Engineer: The target is peptidase M52, a hydrogen uptake protein from Mycolicibacterium smegmatis: MTVLVIGIGNEARRDDGVGIAAVHEIAQRRLPGVEAMVTSGDPGELLDAWAGVPTVIAVDAAVSPSATPGTVRRWTPADLPRDLGGVSSHALGLAGAYRLGEALGQSPGRLIVLTVDVVDVGYGFGMTDAVAGAVPDVVAVILREAGLHEAVRDV

The starting minibinder is: DEEDEEDEEFREEKRFLRAIRNVVITQVLILDRLIEELAGGDDEAVRMYGRERAVLIELLKLILGAMDEVSREMREFRRRR

Modelled complex:
């Protein structure tokens, strides 16, 4: 099974780099059947990358007034909030790209979206401690969704 | 050389088509947001934006077809070597 893991965000915007950080950790593991990429969330790039791919796991930051920084949330296309990206440059992006992809025949076989609650998306590199501390949790969920989660279940 | 120039022309044509596609994608996504924000309120506006969205989807299909044609032409050109 081919899995594509997509890290969405901008490392120059503090916590908005969390998806990229998680994907870099996945890429370093060189997992068979798992490919990784990063993107700013451009809808055309997402459609080009995921069309016809069996499983896509997208990782993105989510900003809201009620954010609990570092919380990892899991979504499918059926329950994905339409306003996920209302704060960053990928604000029109993920849910809309998926729906557009369906209309255009540019769909993945399965899409899973992981979001990390963030607060600080100001200019600058480096994530807050709460969000940086969540990266291992995001990686664990990615492995589970890719079918590589045996050790994580026991903890 | 002449082969590199022709390959670059095909790549430039596809890049141009992608840029146009991305502008249209952006308009569709804006319309999606407007339709959702107006849902349950202004039915006439929702219908109007829905019709506009449908036209833009057809335009995207034409652009994708043009991009496929450029790719086909590039493969034909390379095959003649």
């Amino acid at each position: 099974m081919t899995v594509l893991v997509i890290g969405i965000g901008n490392e120059a915007r503090r916590d908005d780099g969390v998806g990229i950080a998680a994907v870099h950790e996945i890429a370093q593991r060189r997992l068979p059947g798992v490919e990784a990429m990063v993107t700013s969330g451009d809808p055309g790039e997402l459609l080009d990358a995921w069309a016809g791919v069996p499983t896509v796991i997208a990782v993105d930051a989510a900003v809201s007034p009620s954010a609990t920084p570092g919380t990892v949330r899991r979504w499918t296309p059926a329950d994905l909030p339409r306003d996920l990206g209302g704060v960053s440059s990928h604000a029109l992006g993920l849910a809309g790209a998926y729906r557009l992809g369906e209309a255009l025949g540019q769909s993945p076989g399965r899409l899973i979206v992981l979001t990390v609650d963030v607060v600080d998306v100001g200019y600058g590199f480096g994530m807050t401690d709460a969000v940086a501390g969540a990266v291992p949790d995001v990686v664990a969920v990615i492995l589970r969704e890719a079918g590589l989660h045996e050790a994580v279940r026991d903890v | 050389d002449e082969e590199d120039e022709e390959d670059e022309e095909f790549r430039e044509e596809k890049r141009f088509l992608r840029a146009i596609r991305n502008v249209v994608i952006t308009q569709v996504l804006i319309l999606d947001r407007l339709i959702e924000e107006l849902a349950g309120g202004d039915d006439e506006a929702v219908r109007m934006y829905g019709r506009e969205r449908a036209v833009l989807i057809e335009l995207l299909k034409l652009i994708l077809g043009a991009m496929d044609e450029v790719s086909r032409e590039m493969r034909e050109f390379r095959r003649r070597r």

Analyst: Every structure and binding outcome here is computed, and none is measured.

Engineer: Choose one label for the binder mutant V23→P/R78→I: beneficial, detrimental, or neutral.

Analyst: Beneficial, by prediction, so it becomes the incumbent, the design that further mutations build on. Neither position 23 in helix 1 nor 78 in helix 2 has a lasting contact with the target, before or after, so the contacts don't explain the gain.

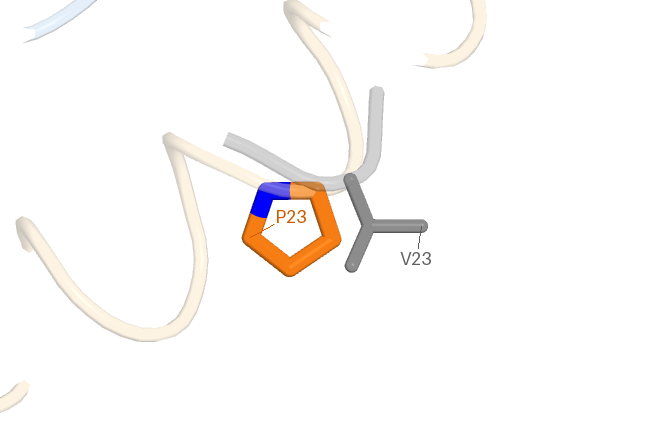
V23→P has no target residue close enough to draw; close-ups show old side chains in gray, new ones in orange and target residues in blue. Throughout, dashed lines are the polar contacts of just the one model drawn; some don't hold up in repeat predictions, and the text doesn't count them.

Engineer: How would R21→N/L29→V/E36→G change the interaction?

Analyst: It is predicted to weaken it greatly. Along helix 1, the binder loses the salt bridges from R21 to target D48 and from E36 to target R82 and R99. V29 still lies against target P43 and G96, so the lost charge pairs are the likelier cause, though no mutation is isolated.

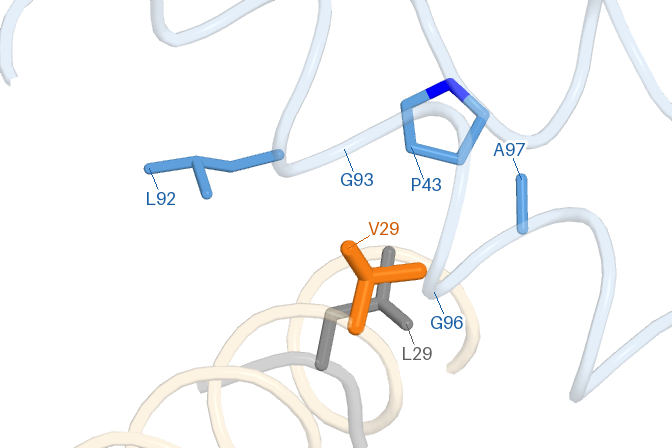
L29→V is shown with target P43, L92, G93, G96 and A97.

Engineer: True or false: N22→K/I25→L/R33→V would outperform the incumbent.

Analyst: False, the two are predicted to tie, and the incumbent stays. In helix 1, K22 gains a salt bridge to target D42, L25 keeps target L100 but loses P43, and position 33 still only grazes target L92. Binder I57 picks up target L104, while E36 loses its bridge to target R99. The gains and losses may cancel.

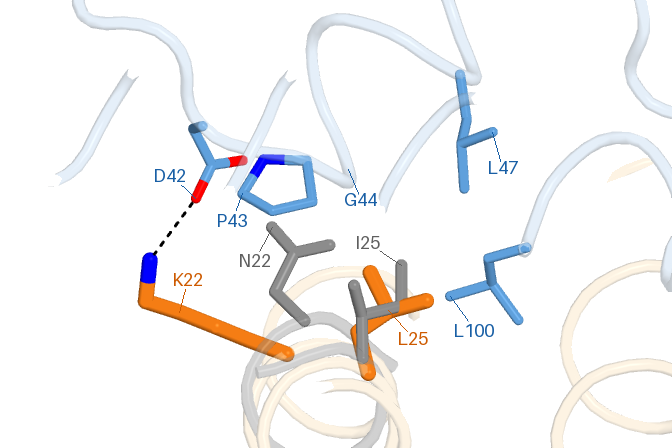
I25→L and N22→K are shown with target D42, P43, G44, L47 and L100.

Engineer: Would R21→V/R33→Q/E36→K make the binder better?

Analyst: Probably not; predicted binding looks far worse. V21 cannot pair with target D48, and Q33 gives up a faint contact with target L92. K36 still rests against target R82, but like charges now meet where there was a salt bridge, and the bridge to target R99 goes too. Disrupted charge pairing plausibly explains the drop.

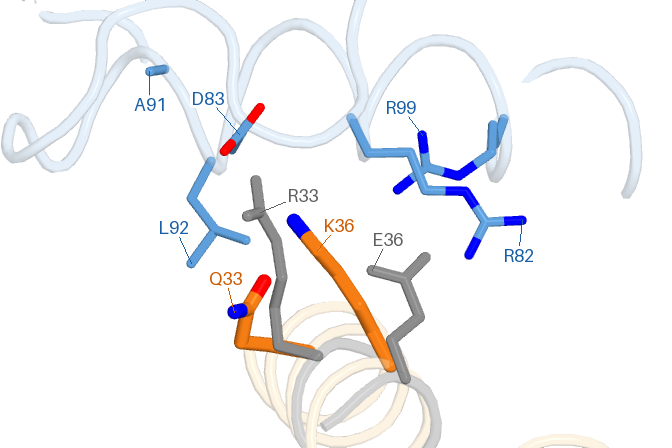
E36→K and R33→Q are shown with target R82, D83, A91, L92 and R99.

Engineer: Say whether R21→H/E36→A/I57→Q raises binding.

Analyst: It doesn't; it sharply lowers predicted binding. The mutant has no reliably modelled position on the target, so its contacts are unknown. It removes the charged partners of target D48, R82 and R99, and puts a polar group in helix 2 where I57 brushes target L100 and L104. Any of these could contribute.

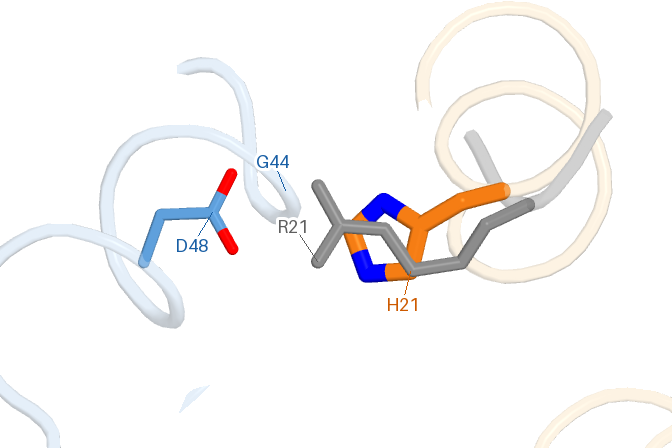
R21→H is shown with target G44 and D48, the mutant overlaid on the incumbent's pose.

Engineer: Should I expect R15→N/S71→R to leave binding intact, or change it?

Analyst: Expect it to leave binding intact, so neither mutation is adopted. Position 15 in helix 1 loses a charge and 71 in helix 2 gains one, but neither engages the target in either design.

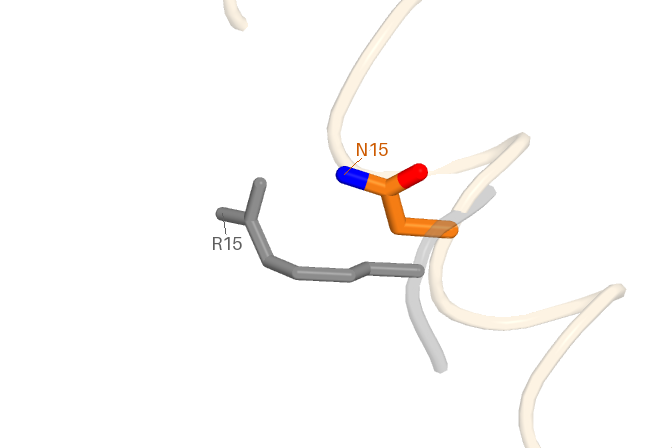
R15→N is shown with no target residue near enough to draw.

Engineer: Is R33→W/L60→F beneficial, detrimental, or neutral?

Analyst: Strongly detrimental in the prediction. W33 only skims target L92, as the arginine does. In helix 2, F60 keeps the leucine's contacts with target L100 and L104, and binder K61 also reaches L104. The contacts don't explain the loss, though a bulky ring may fit poorly at either position.

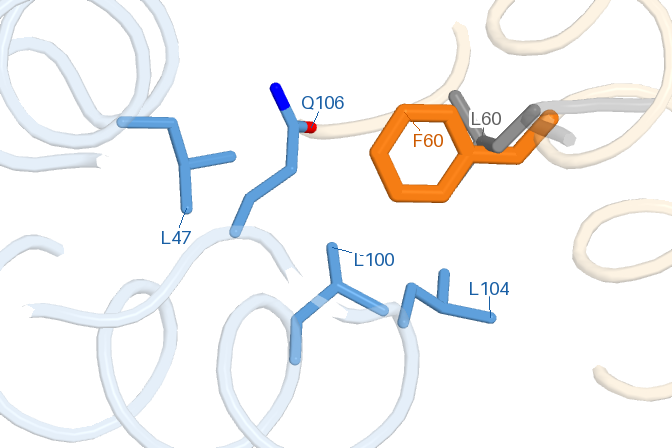
L60→F is shown with target L47, L100, L104 and Q106.

Engineer: How would I25→L/L29→A/A39→T change the interaction?

Analyst: It would weaken it, as modelled. L25 loses target P43, A29 trades target P43 and G96 for L92, and loop position 39 stays off the interface. Binder V28 gains target L100, but L60 loses it, and E36 loses target R99. Since I25→L also appears in a tie, shrinking L29 is the main suspect.

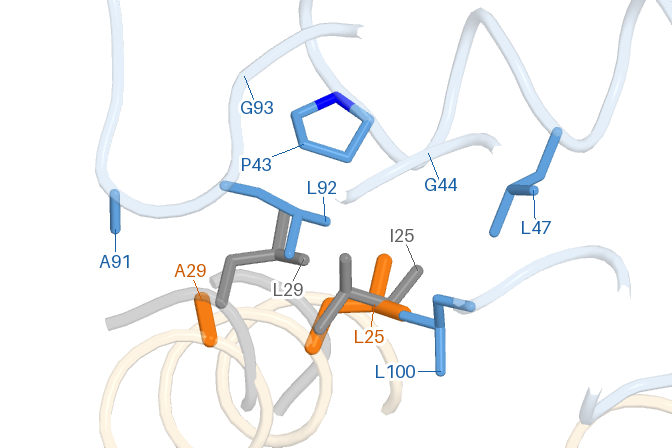
I25→L and L29→A are shown with target residues including P43, L92 and L100.

Engineer: True or false: R15→N/V28→A/L64→I would outperform the incumbent.

Analyst: True, it is predicted to bind better, and it becomes the incumbent. In helix 1, A28 settles against target L100, which valine hardly touches, while N15 makes no stable contact. In helix 2, I64 keeps target L104 and Q106. Binder L29 also gains target L100, and I57 gains target L104. The smaller alanine may let the helices sit closer, but its effect isn't isolated.

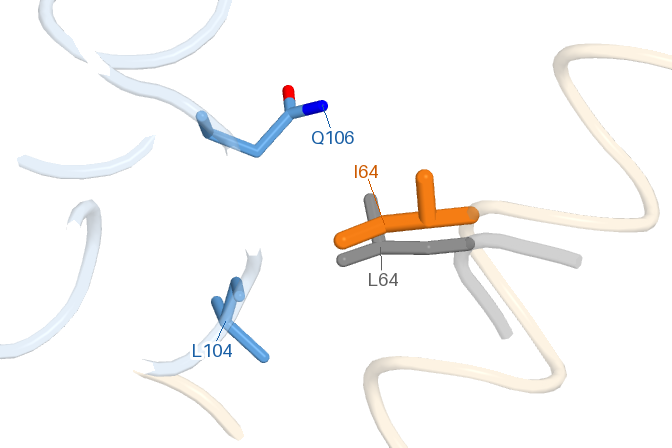
L64→I is shown with target L104 and Q106.

Engineer: Would V24→I/S71→R/F77→A make the binder better?

Analyst: Probably not; predicted binding looks unchanged, and the incumbent stays. Positions 24 in helix 1 and 77 in helix 2 remain out of steady contact. The longer R71 just reaches target D48 but forms no salt bridge.

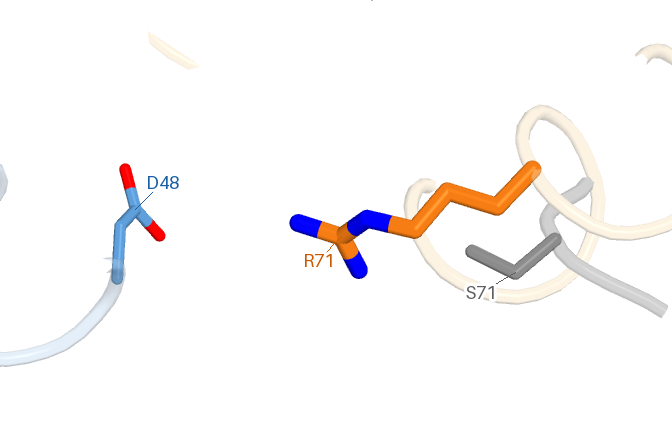
S71→R is shown with target D48.

Engineer: Say whether R18→Y/R21→I raises binding.

Analyst: It doesn't; computed binding falls steeply. Both helix 1 arginines form salt bridges with target D48, and R21 also lies against target G44 and hydrogen-bonds to its backbone. The mutant docks differently, with Y18 against target R99 and I21 grazing target G96 and R99. That suggests the arginines help set the binder's orientation.

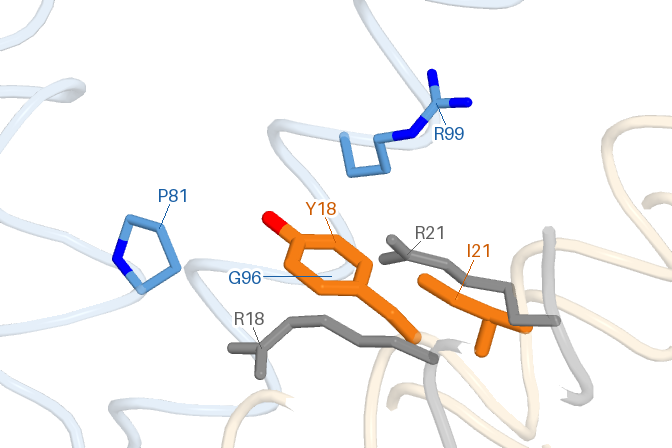
R18→Y and R21→I are shown with target P81, G96 and R99, the incumbent overlaid on the mutant's pose.

Engineer: Should I expect I57→L/L60→R/I64→P to leave binding intact, or change it?

Analyst: Expect a large change for the worse. In the incumbent, these helix 2 residues all meet target L104, with L60 also on target L100 and I64 on target Q106. The mutant yields no trustworthy complex. Arginine brings charge to a greasy patch and proline can break a helix, so either could be responsible.

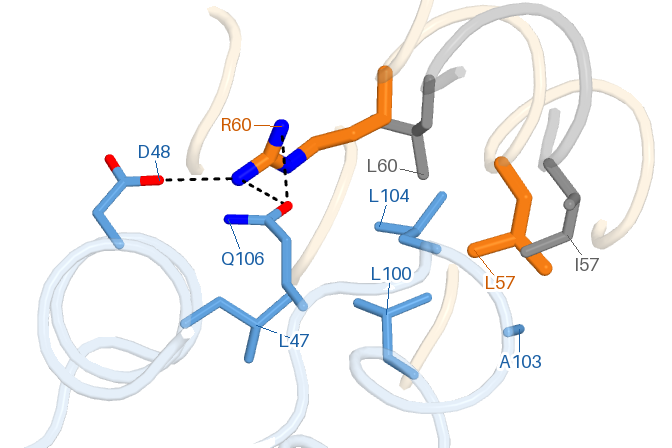
L60→R and I57→L are shown with target residues including L100, A103, L104 and Q106.

Engineer: Choose one label for L29→V/I57→L: beneficial, detrimental, or neutral.

Analyst: Detrimental, by prediction. V29 holds target P43 and G96 but loses L100, while L57 adds target A103 to L104. Binder I25 gains target P43, and R21 loses its packing against target G44. Valine may be too short to span the patch that L29 covers, though I57→L could share the blame.

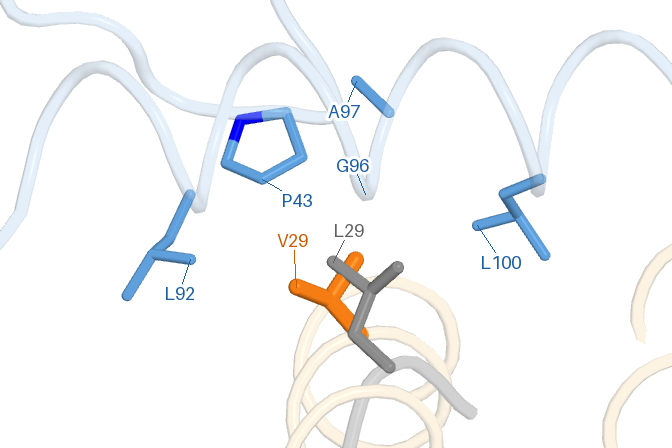
L29→V is shown with target P43, L92, G96, A97 and L100.

Engineer: How would D7→E/F77→A change the interaction?

Analyst: It likely wouldn't change predicted binding, so the incumbent stays. Position 7, early in helix 1, and 77, late in helix 2, have no persistent target contacts either way. Binder L29 gains target L92, and R33 hydrogen-bonds to the backbone of target A91, without evident benefit.

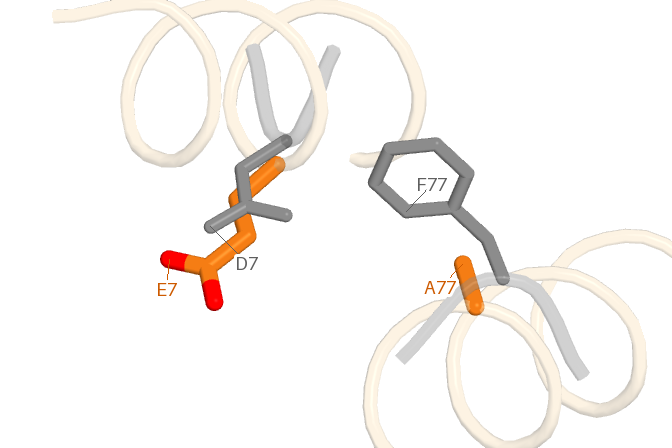
D7→E and F77→A are shown with no target residue near enough to draw.

Engineer: True or false: E9→A/R11→D/R53→Y would outperform the incumbent.

Analyst: False, the prediction is a tie, and nothing carries forward. Helix 1 positions 9 and 11 stay off the interface, while Y53 in helix 2 newly brushes target L100. Binder I25 gains target P43, L29 gains target L92 and D32 pairs with target R99, but L60 loses target L100. Extra contacts need not make a better design.

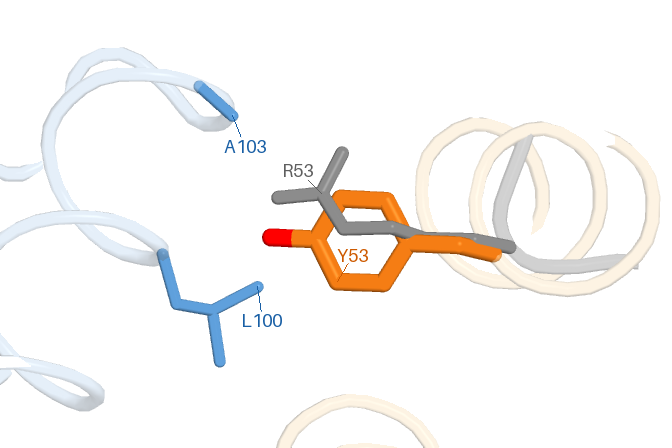
R53→Y is shown with target L100 and A103.

Engineer: Would L29→K/I30→V make the binder better?

Analyst: Probably not; modelled binding looks much worse. K29 keeps target P43 and G96 and hydrogen-bonds to the backbone of target G93, but loses target L100. Its helix 1 neighbor at 30 has no regular target contact before or after. A hydrogen bond probably cannot repay the cost of placing a charge in this nonpolar patch.

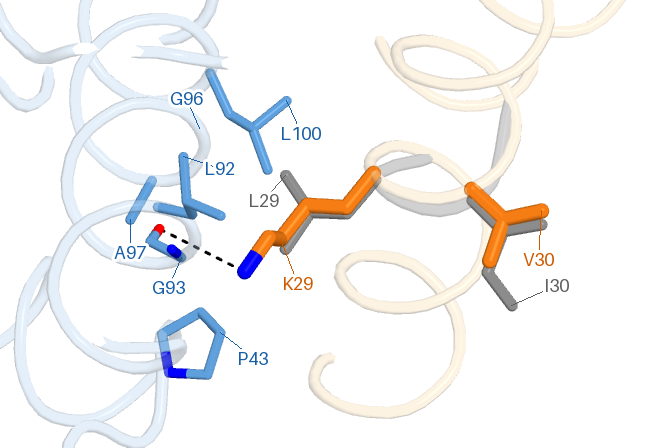
L29→K and I30→V are shown with target residues including P43, G93, G96 and L100.

Engineer: Say whether I30→V/L60→F raises binding.

Analyst: It doesn't; it greatly lowers predicted binding. L60 sits against target L100 and L104, whereas the mutant cannot be placed with confidence. Phenylalanine may be too bulky there. However, I30→V also appears in another severe loss and might disturb the binder's own packing, so the cause remains open.

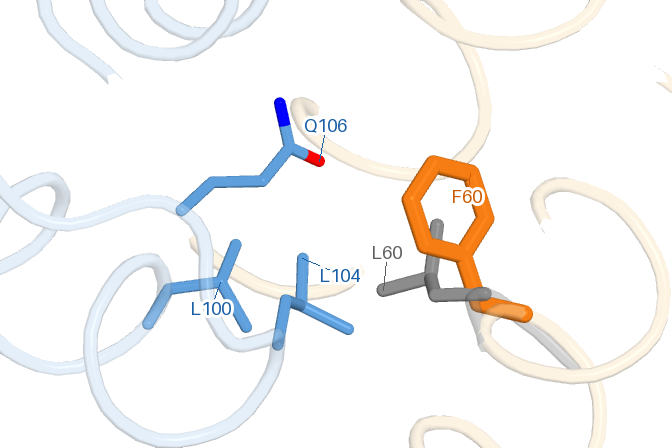
L60→F is shown with target L100, L104 and Q106.

Engineer: Should I expect R18→Y/I57→T/L60→F to leave binding intact, or change it?

Analyst: Expect it to change, much for the worse. No dependable complex emerges to show new contacts. The mutations remove a charged partner of target D48, put a smaller, polar residue where I57 meets target L104, and again swap L60 for a ring. All are plausible liabilities.

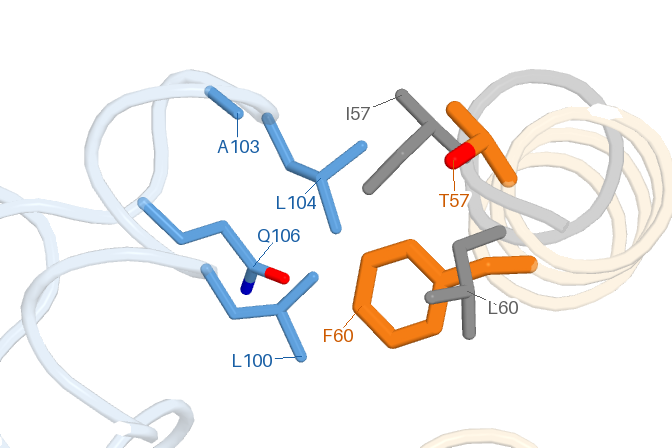
L60→F and I57→T are shown with target L100, A103, L104 and Q106.

Engineer: Which design is best overall?

Analyst: The incumbent carrying R15→N/V23→P/V28→A/L64→I/R78→I, which is predicted to bind far better than the start and has a confidently modelled interface: DEEDEEDEEFREEKNFLRAIRNPVITQALILDRLIEELAGGDDEAVRMYGRERAVLIELLKLIIGAMDEVSREMREFIRRR

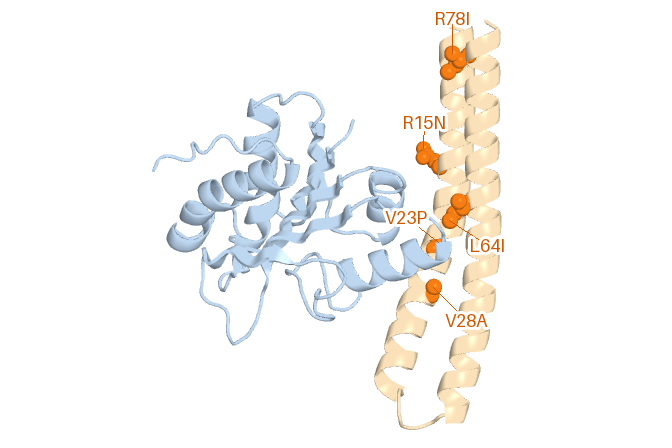
The final complex shows the target in pale blue and the binder in pale orange, with side chains that differ from the start as orange spheres.

Engineer: What does this target want from a binder?

Analyst: The predictions favor an aliphatic center flanked by complementary charges. On binder helix 1, R18 and R21 pair with target D48, R21 also hydrogen-bonds to the backbone of target G44, and E36 pairs with target R82. Between them, I25 and a small A28 meet target L100, L29 spans target P43, G96 and L100, and R33, which seems more replaceable, rests on target L92. On helix 2, I57, L60 and I64 gather around target L104.

The predictions disfavor mutants that remove the charges at binder positions 18, 21 and 36, shorten or charge L29, put phenylalanine or arginine at 60, make 57 polar, or place proline at 64. Mutations away from the interface are mostly neutral. Because every mutant combines changes, each preference at a single position remains an inference.